How does a small helical binder grip a surface made mostly of loops? This site on the ExoP galactose-binding-like domain-containing protein from Thermocrispum agreste mixed nonpolar side chains with charged and polar groups, and burying a polar group is costly unless it finds a partner. All the structures here were modeled, and every binding outcome is a prediction drawn from those models.

Target: MGRASQAPSSGPSKASGAPGTAQAQVPQAKATSKAKPPATNGSAPRPMAVFDGTAVAPWEGYIGSADSSWSGTDLVSGTVRDGAITARIDQHGVRATWNGRGAAQVYFQSSPDLSKARDLTRFFDSDGAIVFDVVVHRPPTRETTLEVHCGYPCRTMVSIDGVLKRLEQGRQTRLTVPLACFNRNKAYQLNQEQVNTAWLVYTEGELSATFSNIRWVAKAGAGKDAISCDELG

Starting minibinder (72 residues): MSRRILEIREIFERAIGFPEDFDPDRPYTDPRFMKALQTDPRVKAAAERADRVAKEEFGGNMIAFWREVFRP

At the start, binder Y28 and L37 lay against target P153, and binder D51 formed a salt bridge with target R155. Binder residues 61–63, leading into helix 4, met the target's A187–Q189 loop. Every swap below was made in the binder.

## Variant 1: N61K and I63V

This pair ranked lower than the starting design. Loop residue N61 had rested on target A187, and I63 in helix 4 on target Y188 and Q189. With a longer, charged side chain at 61 and a smaller one at 63, the model found no reliable docking. Either swap could have been responsible.

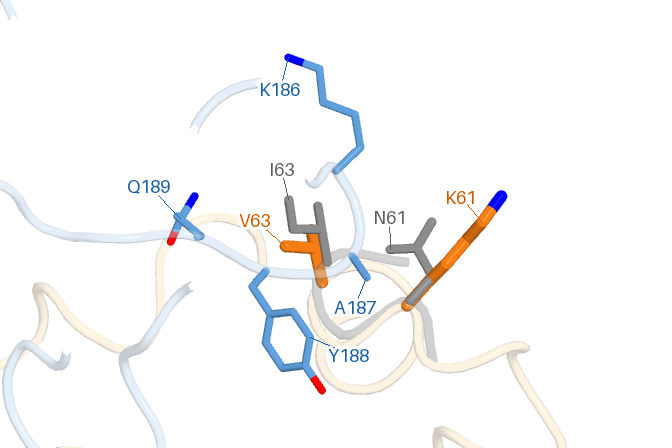
N61K and I63V near target K186–Q189, with old side chains in gray, new ones in orange and target residues in blue. These views use one predicted model apiece and draw its polar contacts as dashes; some don't hold up in repeat predictions, and the text doesn't count them.

## Variant 2: I63T

I63T was far superior to the start by the score and became the current lead. Isoleucine had simply packed against target Y188 and Q189. Threonine hydrogen-bonded to the backbone of target K186 and A187, and its own main chain also paired with A187. A small hydroxyl-bearing residue apparently suited this loop's exposed peptide groups. The binder also repositioned, adding hydrogen bonds from Y28 to the target P153 backbone and from D51 to target Y152.

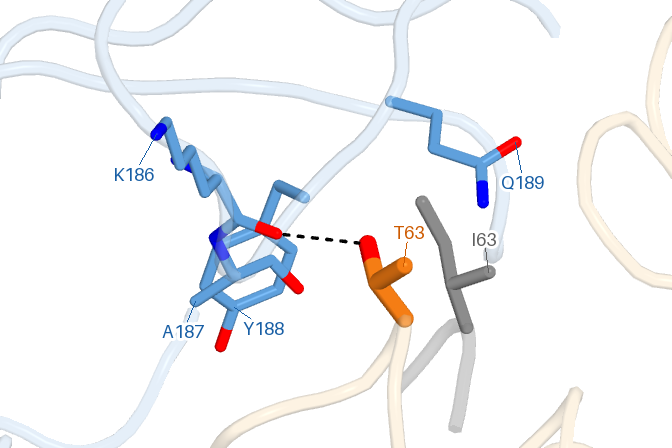
I63T beside target K186, A187, Y188 and Q189.

## Variant 3: E48D

The predicted effect of E48D was strongly negative. In helix 3, glutamate had lain against target Y152, whereas aspartate, one methylene shorter, hardly reached it. The binder shifted, bringing P27 and T63 against target Q189. Shorter reach may have mattered, as may aspartate's poorer fit in helices.

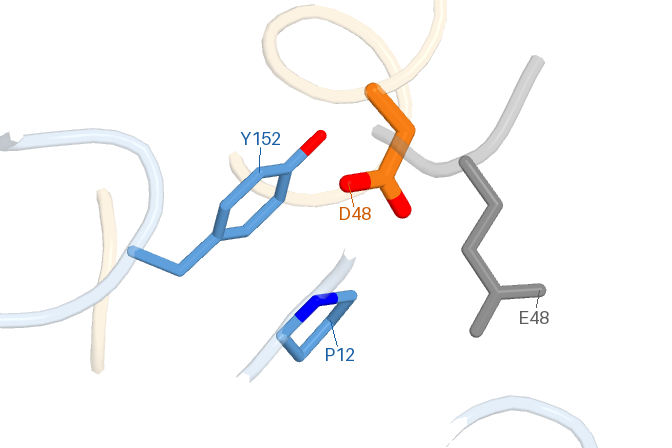
E48D with target P12 and Y152.

## Variant 4: V69A

V69A ranked higher and was carried forward alongside T63. Neither valine nor alanine at this helix 4 position kept a steady contact with the target. The binding orientation changed, but the contacts did not explain the gain.

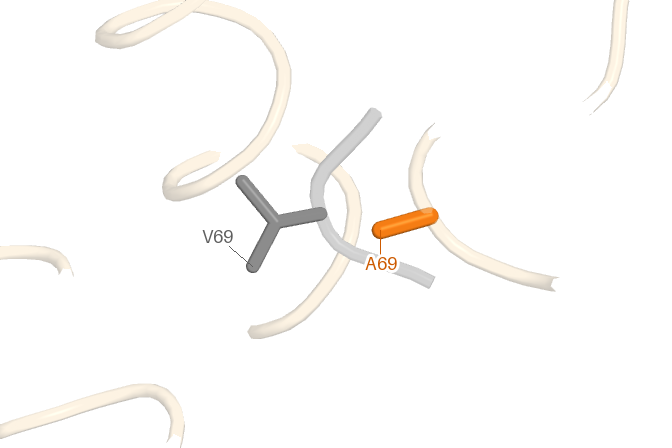
V69A, with no target residue close enough to be drawn.

## Variant 5: T63I

Restoring isoleucine with T63I made the design less likely to bind, by the model. Contact with target Q189 replaced the hydrogen bonds to K186 and A187. Binder M62 moved against target P153 but lost its backbone bond to A187, while Y28 lost its hydrogen bond to P153 and A47 its packing there. This reversal supported the idea that threonine's hydroxyl helped seat the whole binder.

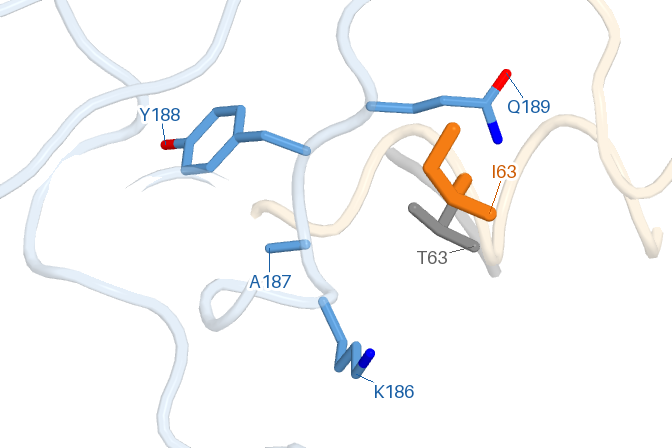
T63I near target K186–Q189, with the old binder laid onto the new pose.

## Variant 6: L37E

L37E was expected to be a much weaker binder than the current lead. Leucine in helix 2 had covered target P153, and with glutamate no convincing complex emerged. A proline ring offers a carboxylate no hydrogen-bond donor, so burying a charge there was probably costly.

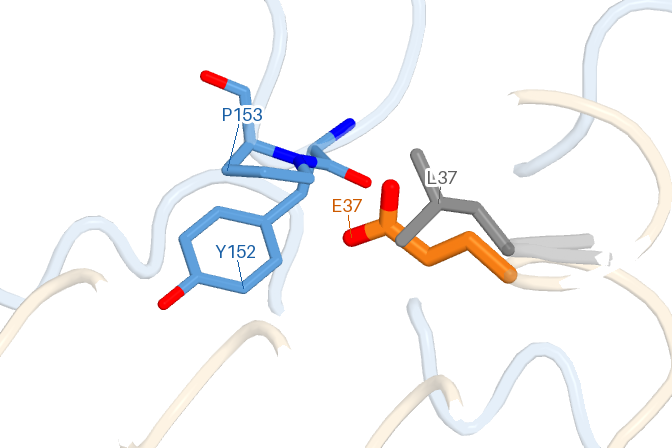
L37E near target Y152 and P153, with the variant laid onto the earlier design's pose.

## Variant 7: M62Y

M62Y ranked far lower. Like methionine, tyrosine at this helix 4 position packed against target Y188 and made a backbone hydrogen bond with A187, so the contacts left the drop unexplained. The binder did shift, perhaps because a rigid ring fitted less easily than a flexible chain.

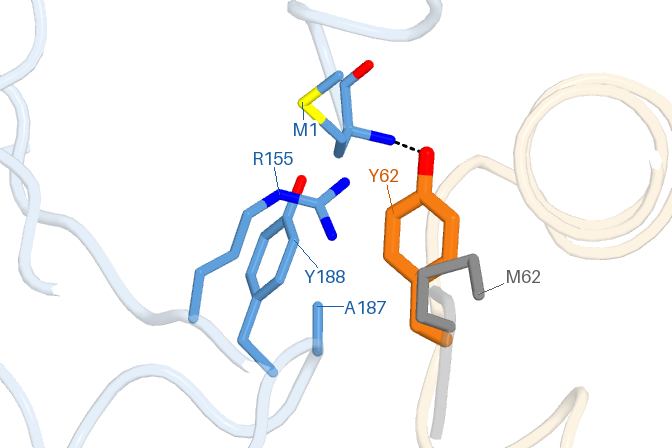
M62Y among target M1, R155, A187 and Y188.

## Variant 8: Y28Q and K44L

Together, Y28Q and K44L were far inferior by the score, and the model could not place the binder with confidence. Loop residue Y28 had packed against target P153, C154 and Q189, hydrogen-bonded to the P153 backbone, and used its own backbone to bond with N191. K44 in helix 3 had only grazed target S13 and A15. Losing the ring seemed the likelier cause, though the pair could not establish that.

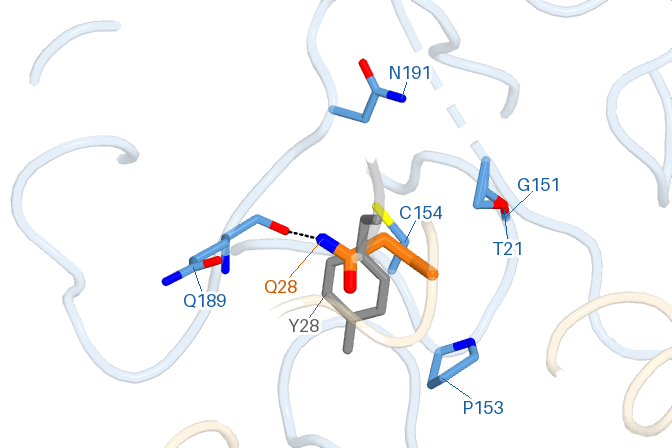
Y28Q with target T21, G151, P153, C154, Q189 and N191.

## Variant 9: N61M

By the model, N61M was much less likely to bind. Methionine still touched target A187, but the binder moved, and T63 traded its hydrogen bonds to A187 for packing against Y188 and Q189. Asparagine often caps the start of a helix, so it may have been holding residues 62 and 63 in position.

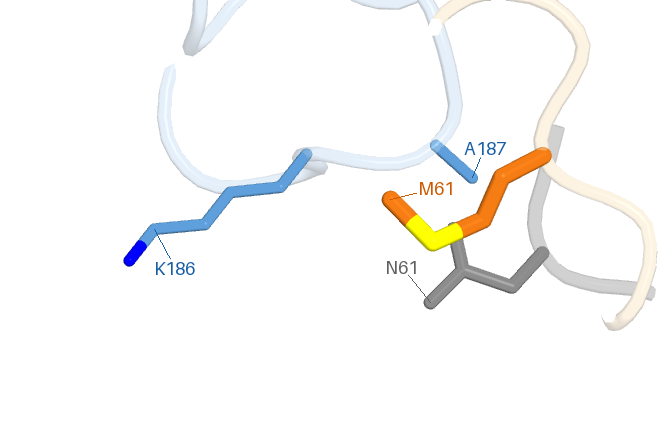
N61M next to target K186 and A187.

## Variant 10: Y28T

Y28T had a large negative predicted effect. Tyrosine's contacts with target P153, C154, Q189 and N191 gave way to no dependable binding mode. This time position 28 changed alone. Threonine retained a hydroxyl, but presumably lacked the ring's reach and broad packing surface.

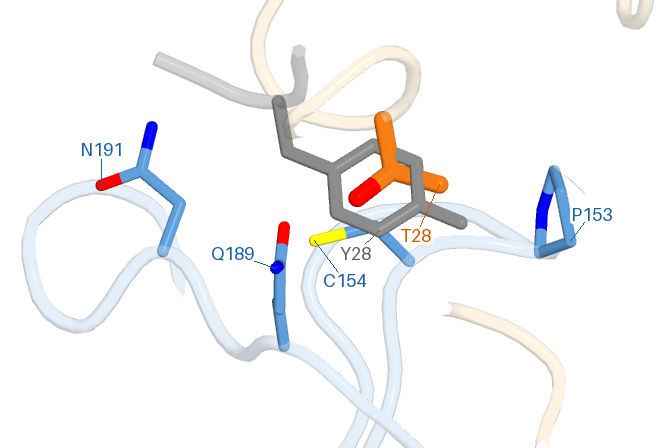
Y28T near target P153, C154, Q189 and N191.

## Variant 11: D51Y

With D51Y, a much weaker binder was expected. From helix 3, aspartate had both hydrogen-bonded to target Y152 and paired with the positive charge of R155. The tyrosine variant had no well-defined docking, plausibly because it removed that charge partner and put a bulky ring in its place.

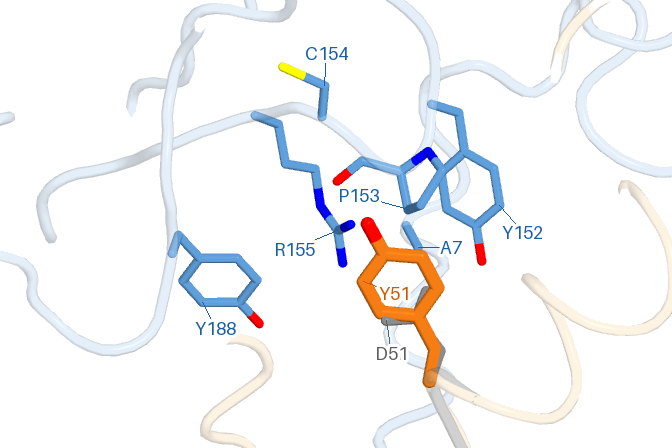
D51Y near target A7, Y152–R155 and Y188, with the variant laid onto the earlier design's pose.

## Variant 12: Q38I and N61F

Combining Q38I with N61F ranked far below the current lead. Q38 in helix 2 had leaned on target L114, and N61 on A187, but the new complex was too uncertain to assign contacts. The result fitted the earlier losses on replacing N61, although β-branched isoleucine at 38 could also have contributed.

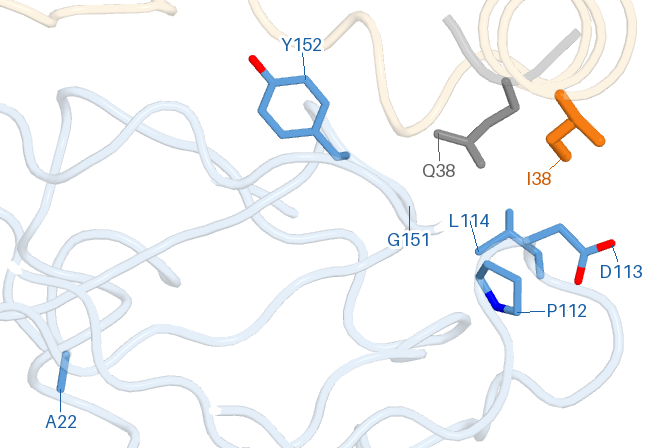
Q38I with target A22, P112–L114, G151 and Y152.

## Variant 13: Q38P, E48M and K55E

This triple swap was markedly inferior by the score. As the binder shifted, P38 lost the contact with target L114, M48 kept Y152 and added P8, and E55 in helix 3 lost lysine's faint touch on target Q6. Proline may have distorted helix 2, but no swap was isolated.

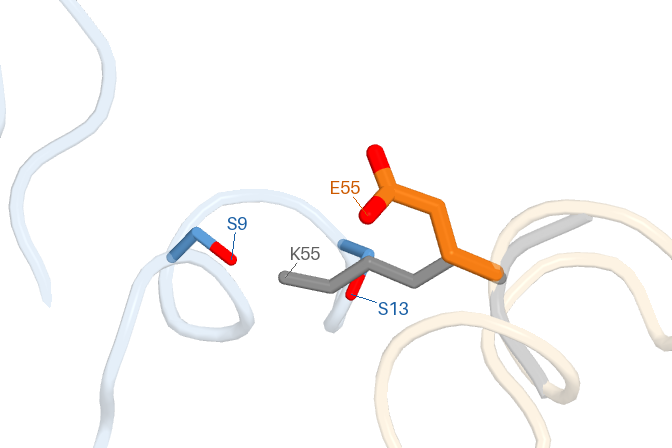
K55E near target S9 and S13, with the old binder laid onto the new pose.

## Variant 14: E48Q, R52Q and A64E

The predicted effect of these swaps was positive, and all three joined the current lead. Q48 kept glutamate's length and its packing against target Y152, and also reached P12 as the binder resettled. Positions 52 (helix 3) and 64 (helix 4) had no steady target contact before or after. The extra packing or the altered charge may have helped, but the credit belonged to the set.

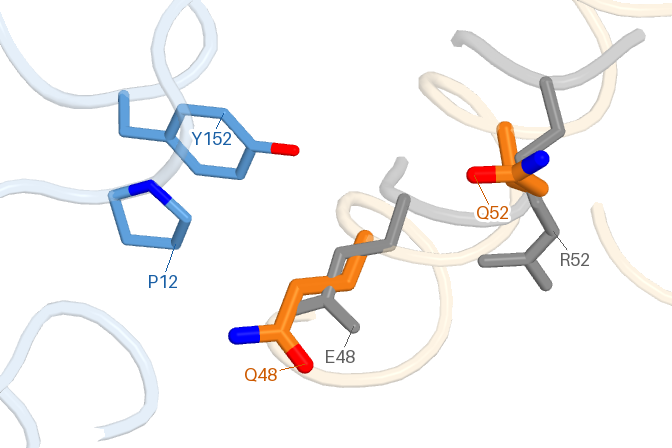
E48Q and R52Q with target P12 and Y152.

## Variant 15: Q38M and Q48F

Q38M with Q48F was more likely to bind, by the model, and both were kept. Where glutamine had touched only target L114, M38 lay across D113, L114 and G151, and a shift brought binder M34 onto L114 too. F48 lost P12 and only brushed Y152, so close packing there appeared dispensable. Broader nonpolar cover around L114 was a plausible explanation, though neither swap was tested alone.

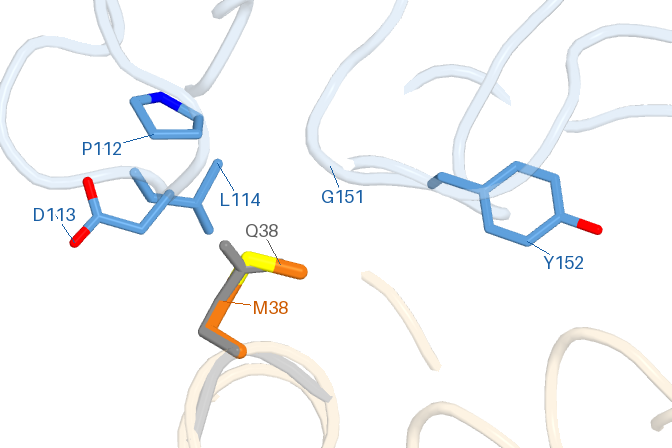
Q38M near target P112–L114, G151 and Y152, with the old binder laid onto the new pose.

## What this target wants

Variant 15 was the best overall, ranking far above the start with a confidently modeled interface. It carried Q38M, E48F, R52Q, I63T, A64E and V69A.

Final sequence: MSRRILEIREIFERAIGFPEDFDPDRPYTDPRFMKALMTDPRVKAAAFRADQVAKEEFGGNMTEFWREAFRP

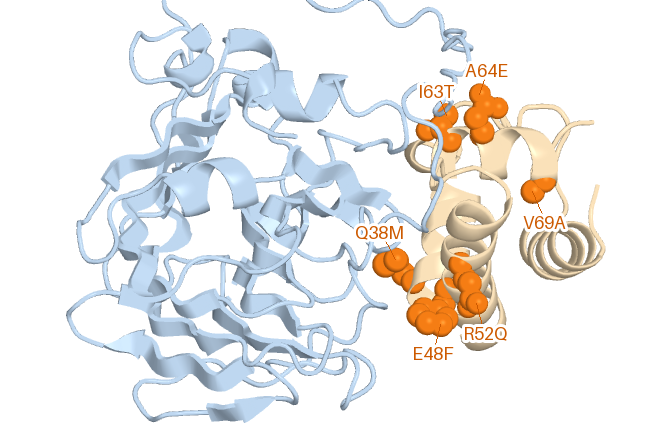
The final complex, with the target in pale blue, the binder in pale orange and side chains that differ from the start as orange spheres.

The predictions favored enclosing target P153 with the binder's aromatic Y28, nonpolar L37 and small A47, with a compact acid at 51 serving target Y152 and R155. Along the target's K186–Y188 loop, they favored asparagine at 61, flexible methionine at 62 and hydrogen-bonding threonine at 63, the largest gain traced to one swap. Methionines at 34 and 38 covered target L114, on less direct evidence. At the edges, the backbone of binder D25 bonded to target Q189, and E64 had come to rest on V26.

The models argued against losing the ring at 28, putting an acid at 37, placing aspartate at 48, using tyrosine at 51 or 62, enlarging residue 61, or returning to isoleucine at 63. Overall, they favored nonpolar cover for the target's proline and leucine, and short, well-placed polar groups for its arginine and exposed backbone.